A binder for this site on the putative septation protein SpoVG of Borrelia hermsii faces a mixed surface. Hydrophobic side chains from a helix, strands and loops lie among both acidic and basic groups, so the problem is to cover the greasy parts without leaving polar ones buried and unpaired. The binder here is an antibody Fv. Every structure and binding effect described is computed, and none has been measured.

Target sequence: MNITDVRIRRVDNKNPGSKLLAYVTVTFDDCLVLHNIRVIRGQKGVFIVMPNRRTKVGEYKDIVHPINQSFREILQSAIFKEYVKENPSSLELEIG

Starting design: VH: QVQLVQSGAEVKKPGSSVKVSCKASGGSSSKPIDSWVRQAPGQGLEYLGEVRSFIDYENYNKKFKGRVTITADKSTSTAYMELSSLRSEDTAVYYCARTVISSTEPGKLSEYWGQGTMVTVSS VL: DVVMTQSPLSLPVTLGQPASISCRSSQSLLNNDGNTALNWFQQRPGQSPRRLIYKASNRDSGVPDRFSGSGSGTDFTLKISRVEAEDVGVYYCMQLVQSPSTFGQGTKLEIK

The two are predicted to dock like this:
Amino acid sequence: MNITDVRIRRVDNKNPGSKLLAYVTVTFDDCLVLHNIRVIRGQKGVFIVMPNRRTKVGEYKDIVHPINQSFREILQSAIFKEYVKENPSSLELEIG
Amino acid sequence: QVQLVQSGAEVKKPGSSVKVSCKASGGSSSKPIDSWVRQAPGQGLEYLGEVRSFIDYENYNKKFKGRVTITADKSTSTAYMELSSLRSEDTAVYYCARTVISSTEPGKLSEYWGQGTMVTVSS
Amino acid sequence: DVVMTQSPLSLPVTLGQPASISCRSSQSLLNNDGNTALNWFQQRPGQSPRRLIYKASNRDSGVPDRFSGSGSGTDFTLKISRVEAEDVGVYYCMQLVQSPSTFGQGTKLEIK
Repeated sequence: MNITDVRIRRVDNKNPGSKLLAYVTVTFDDCLVLHNIRVIRGQKGVFIVMPNRRTKVGEYKDIVHPINQSFREILQSAIFKEYVKENPSSLELEIG
Repeated sequence: QVQLVQSGAEVKKPGSSVKVSCKASGGSSSKPIDSWVRQAPGQGLEYLGEVRSFIDYENYNKKFKGRVTITADKSTSTAYMELSSLRSEDTAVYYCARTVISSTEPGKLSEYWGQGTMVTVSS
Repeated sequence: DVVMTQSPLSLPVTLGQPASISCRSSQSLLNNDGNTALNWFQQRPGQSPRRLIYKASNRDSGVPDRFSGSGSGTDFTLKISRVEAEDVGVYYCMQLVQSPSTFGQGTKLEIK
């Protein structure tokens, strides 16, 4: 499974307390698009959140996620590489 | 603490190439930013470029137009800078620098510098 | 390229007195993420550069608190509250908002 496109939509974070930096769309093998990946500023740096939904009990569950660490790293690296191209001064790319 | 040790001074002829190494020791990081800066004798600092190998990202100062190549070897913790088609105005001290996330202070950065490598280009 | 202009270029200071170095950029250094992409460096005689300040006002690890950075937009200042003998050297500002990163021309700090 190959990542064939990554698109970054930056969010204007002039709002106090907002941690959301961008929305991401990823295309796999030129045939499957994953929407609503988010780039979030946390206390330890910038990280990726997969698309999720709120359950009836108020918890958030991922709709889609990598099932192994190897692919999680490939996905994060592809997103961060594209993010840095649009924000070359970003020094906060941490994955914990 | 991270220490950066660069390869020794070089004397080169115009038109040749030089490759300077920069070995990191004394710490670990999976997400380094490796950058290179030079300083001609008696002059200020000039940025050459950077590599973020953990995301396969590189960026070079367009002034050098493909003459500069920066690479990193994770297995040896060594970064390299190669400058081709050398000219006399490339005579300078070349510095490597590594920026990492602090292992002791979450959310903070630490930056380490090599000792510098003198490259002299003369006919 | 973003031009960085430092003032003064030569700064003689009496030991124990404050020092102030100005840096002006040809365009705003404010990132889209709200951070200011301005670093300060010190280069002691015969030594490698050392980063003092990142993001305009954050001290690097191990940097004494007598060093402080301030400013926003295009105007920035590095201050040394009480100059010590070990502070002799050349100070550089650097922008990281646009590739290639660029340095100011340097300010040589000397003890009178």

Numbering is sequential along each chain rather than by an antibody scheme. Binder residues are marked heavy or light.

## Design 1: light N35→D

The light N35→D variant's predicted binding far outperforms that of the starting design. In CDR-L1, the asparagine only grazes target R41, whereas the aspartate forms a salt bridge with it. Light D33 gives up its own bridge to that arginine, and heavy L109 gains contact with target E92.

Since the side chain gains a charge with almost no change in size, the likely explanation is that light position 35 is a better place from which to meet the arginine. This design becomes the running best.

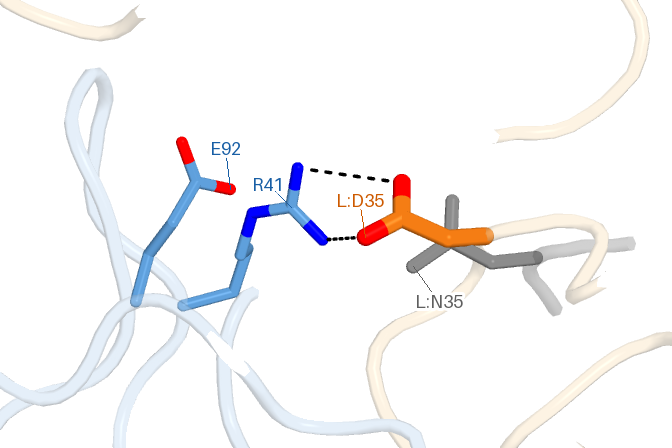
Light N35→D near target R41 and E92, with the old side chain gray, the new one orange and target residues blue. Dashes in these pictures mark polar contacts in a single prediction; the text counts only contacts that most of the models share.

## Design 2: heavy I55→L / heavy G107→N / light V97→R

With heavy I55→L / heavy G107→N / light V97→R, the binder is predicted to bind far more weakly than the running best. In CDR-H2, heavy I55 rests against target helix residues S77 and F80, while leucine keeps only F80. Nearby, heavy D56 loses its salt bridge to target K81, and heavy Y57 loses target K85.

Heavy position 107 in CDR-H3 and light position 97 in CDR-L3 make only marginal contact before and after. A loosened hold on the helix is a plausible cause, but no single substitution can be blamed. None is kept.

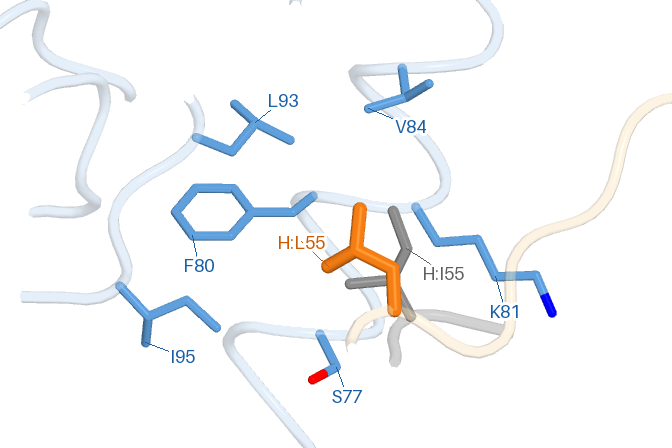
Heavy I55→L with target S77, F80, K81, V84, L93 and I95.

## Design 3: light V97→I

In a word, the prediction for light V97→I is better. Both side chains merely skim target P88 and S89, so the local contacts do not explain the gain. Elsewhere, heavy I55 picks up target V84 and light D33 picks up target L21, while light N32 and D33 lose hydrogen bonds to target N87. The isoleucine is carried forward.

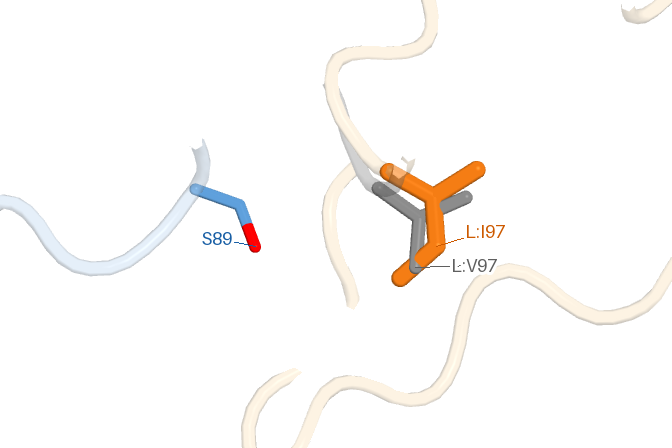
Light V97→I beside target S89.

## Design 4: heavy L109→N

The heavy L109→N variant's modelled binding parallels that of the running best. This CDR-H3 leucine lies against target L91 and E92, and asparagine replaces that packing with a hydrogen bond to E92. Heavy I101 comes into contact with both target residues, which may make up for the missing leucine. The running best is unchanged.

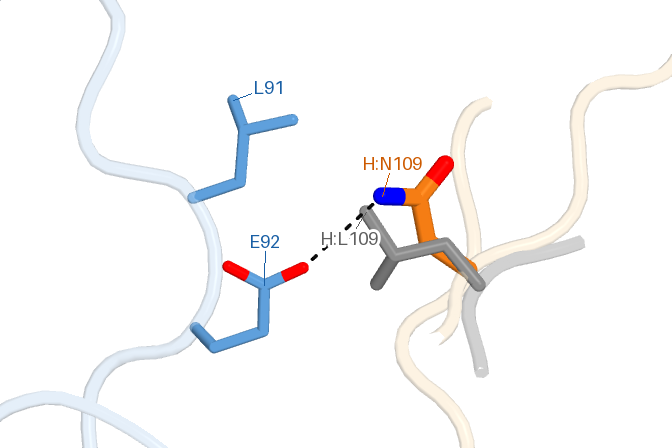
Heavy L109→N with target L91 and E92.

## Design 5: light K55→E

With light K55→E, the binder is expected to bind far more weakly than the running best. The CDR-L2 lysine forms a salt bridge with target E92, although it also sits near the like charge of target R41. Glutamate loses the bridge and only brushes target L91, and the binder shifts on the target.

An acid might seem attractive so close to an arginine, but pairing with target E92 appears to matter more here, perhaps by holding the binder in register. The lysine stays.

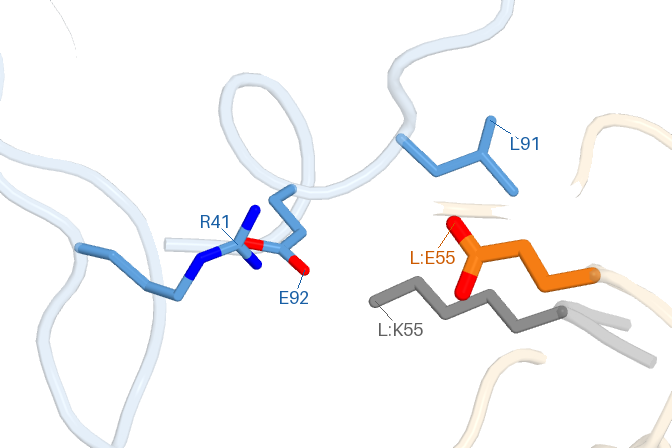
Light K55→E with target R41, L91 and E92.

## Design 6: light N32→S

The one-word forecast for light N32→S is worse. The CDR-L1 asparagine lies against target R10 and hydrogen-bonds to target K14, Y83 and the backbone of L21. Serine keeps the R10 contact but trades those bonds for one to target N87. Its short hydroxyl side chain probably cannot span the same partners as an amide. The substitution is dropped.

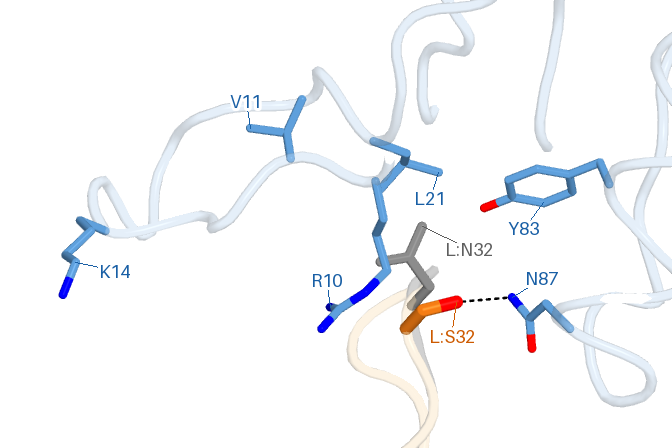
Light N32→S among target R10, V11, K14, L21, Y83 and N87.

## Design 7: heavy S53→T

Predicted binding for the heavy S53→T variant matches that of the running best. Although this CDR-H2 position lies between interface residues, neither serine nor threonine makes lasting contact with the target, so the added methyl group presumably has little to act on. Serine is retained.

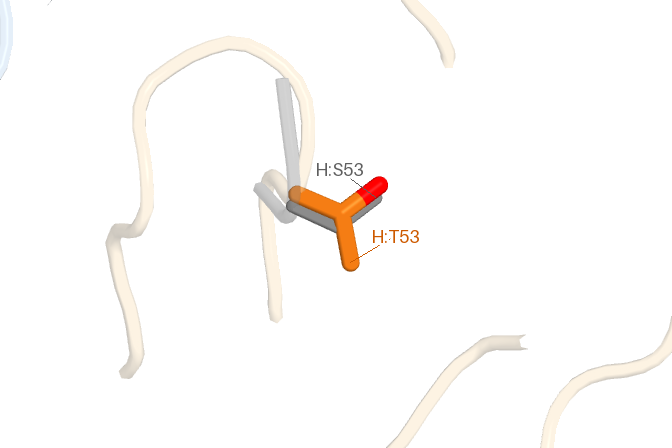
Heavy S53→T, with no target residue close enough to be drawn.

## Design 8: heavy I55→Q

Carrying heavy I55→Q, the binder is computed to bind much more weakly than the running best. Isoleucine fits against target S77, F80 and V84 along one face of the helix. Glutamine keeps only F80 and hydrogen-bonds to the backbone of target L91, while heavy R52 also loses target V84.

New salt bridges from heavy K31 to target E92 and E94 do not rescue the design. This suggests that the helix face needs a well-fitted hydrophobic side chain, and isoleucine stays.

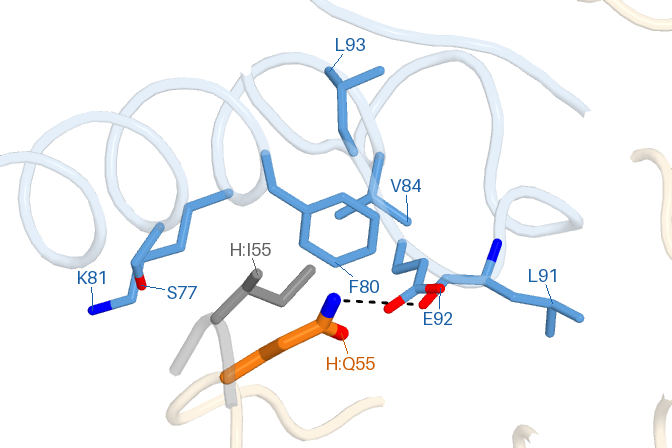
Heavy I55→Q with target S77, F80, V84, L91 and neighbouring residues.

## Design 9: heavy L109→K / light N32→Y / light D33→E

Summed up in a word, heavy L109→K / light N32→Y / light D33→E is predicted to be worse. Heavy K109 gains a salt bridge to target E92 but gives up target L91. Light Y32 spreads over target R10, V11 and L21 and bonds to the backbone there, but lacks the asparagine's hydrogen bonds to target K14 and Y83. Light E33 preserves the aspartate's contacts and adds a bridge to target R41.

The losses may outweigh the new charge pairs, though the individual effects cannot be separated. The running best stands.

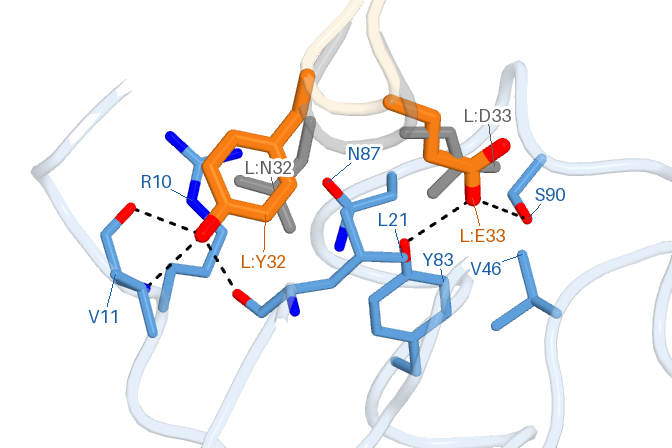
Light N32→Y / light D33→E with target R10, V11, L21, V46, Y83, N87 and S90.

## Design 10: heavy S28→T / light D33→E / light L96→Y

The heavy S28→T / light D33→E / light L96→Y variant outperforms the running best in predicted binding. Heavy position 28, in CDR-H1, has no stable target contact with either side chain. Light E33 keeps the aspartate's packing against target L21 and S90 and its hydrogen bonds to target Y83 and S90, and it also reaches target V46. In CDR-L3, light Y96 covers target S89 and L91 as leucine does, but with a broader, aromatic surface.

Light N32 loses its bonds to target K14 and Y83, so these seem dispensable in this setting. The gain belongs to the combination, and all three substitutions are carried forward.

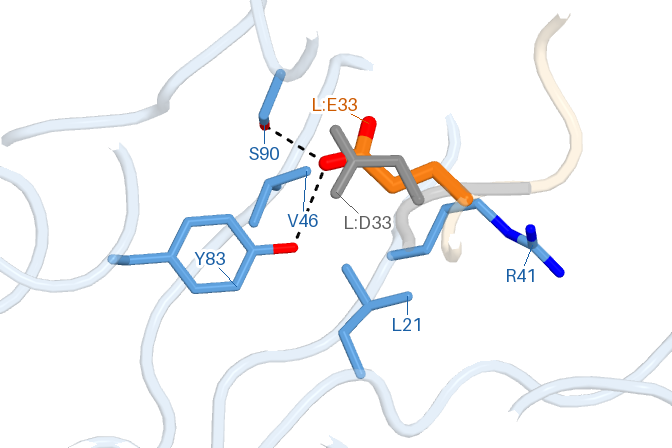
Light D33→E with target L21, R41, V46, Y83 and S90.

## Design 11: light E33→D

With the reversion light E33→D, the binder is expected to bind about as strongly as the running best. The shorter acid loses target V46 but still contacts target L21 and hydrogen-bonds to target Y83 and S90.

The extra reach therefore seems to count for little, which points to the other substitutions as the source of the previous gain. Light Y96 is the likelier contributor because it touches the target, but it is not tested alone. Glutamate remains.

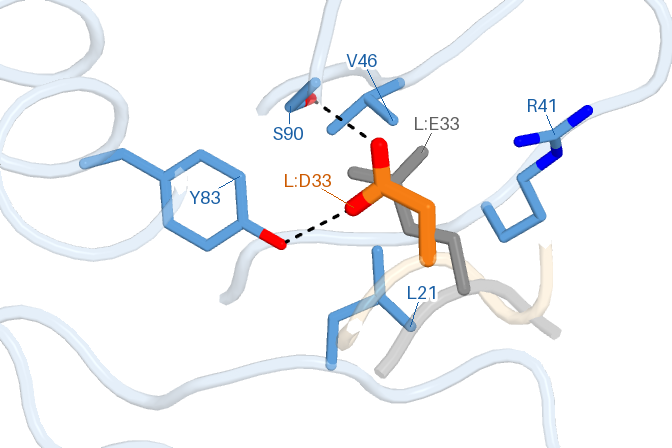
Light E33→D with target L21, R41, V46, Y83 and S90.

## Design 12: light I97→V

The word for the predicted effect of light I97→V is neutral. Either residue sits at the fringe of target P88 and S89. With valine, heavy I55 loses target V84, while heavy F54 gains a backbone hydrogen bond to target S77. The earlier advantage of isoleucine does not reappear, so it may depend on the surrounding sequence. The running best keeps isoleucine.

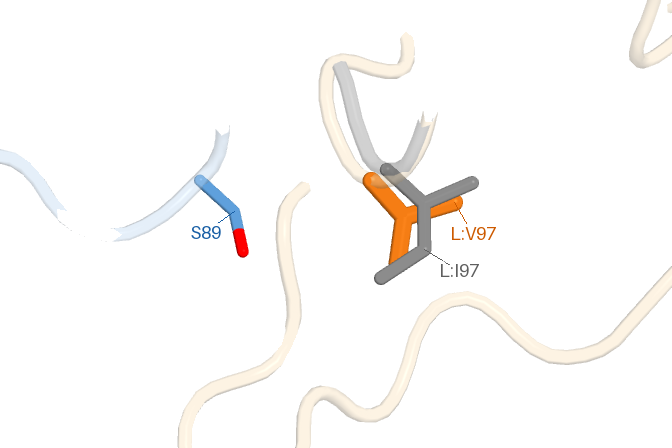
Light I97→V beside target S89.

## Design 13: heavy E105→R

The heavy E105→R variant's computed binding is level with that of the running best. Neither side chain at this CDR-H3 position engages the target consistently, which probably explains why even a charge reversal is tolerated. It is not carried forward.

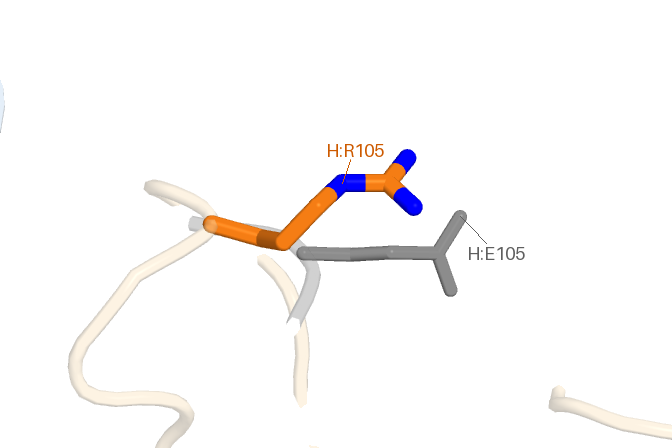
Heavy E105→R, with no target residue near enough to be drawn.

## Design 14: light N31→E

With light N31→E, the binder is predicted to bind more weakly than the running best. The CDR-L1 asparagine hydrogen-bonds to target S89, and glutamate keeps such a bond while adding packing, so the local contacts do not account for the decline. Possible costs are an extra negative charge near light E33 and D35, and the loss of the bond from heavy K31 to the backbone of target L93. Asparagine stays.

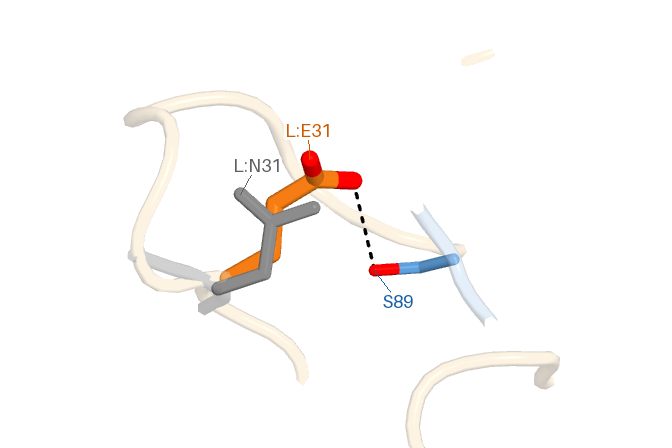
Light N31→E beside target S89.

## The resulting binder

The best overall is design 10, which carries heavy S28→T / light D33→E / light N35→D / light L96→Y / light V97→I. It is predicted to bind far better than the starting design, and its interface is modelled with confidence.

Final design: VH: QVQLVQSGAEVKKPGSSVKVSCKASGGTSSKPIDSWVRQAPGQGLEYLGEVRSFIDYENYNKKFKGRVTITADKSTSTAYMELSSLRSEDTAVYYCARTVISSTEPGKLSEYWGQGTMVTVSS VL: DVVMTQSPLSLPVTLGQPASISCRSSQSLLNNEGDTALNWFQQRPGQSPRRLIYKASNRDSGVPDRFSGSGSGTDFTLKISRVEAEDVGVYYCMQYIQSPSTFGQGTKLEIK

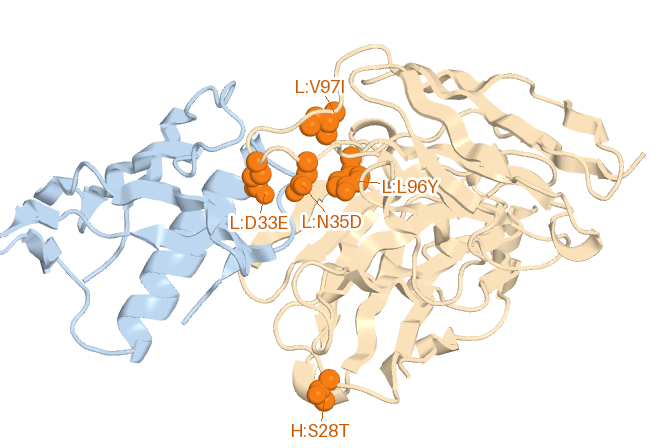
The whole final complex, with the target pale blue, the binder pale orange and side chains that differ from the start as orange spheres.

## What this target wants

The predictions favor precisely placed charges: aspartate at light 35 for target R41, and lysine at light 55 for target E92. On the helix they favor isoleucine at heavy 55 against target S77, F80 and V84. Around it, heavy R52, F54, D56 and Y57 also carry the modelled interface, though no alternatives to them are tested.

In CDR-L1, asparagine is favored at light 31 and 32, and either acid serves at light 33 to bond with target Y83 and S90. Light Y96 and heavy L109 cover target L91, although asparagine is tolerated at heavy 109.

The predictions argue against an acid at light 55 or light 31, a polar replacement for heavy I55, and shortening light N32 to serine. They show no benefit from changing heavy 53 or 105, which lack steady target contact, and they suggest that a new salt bridge is a poor trade when existing packing is lost with it.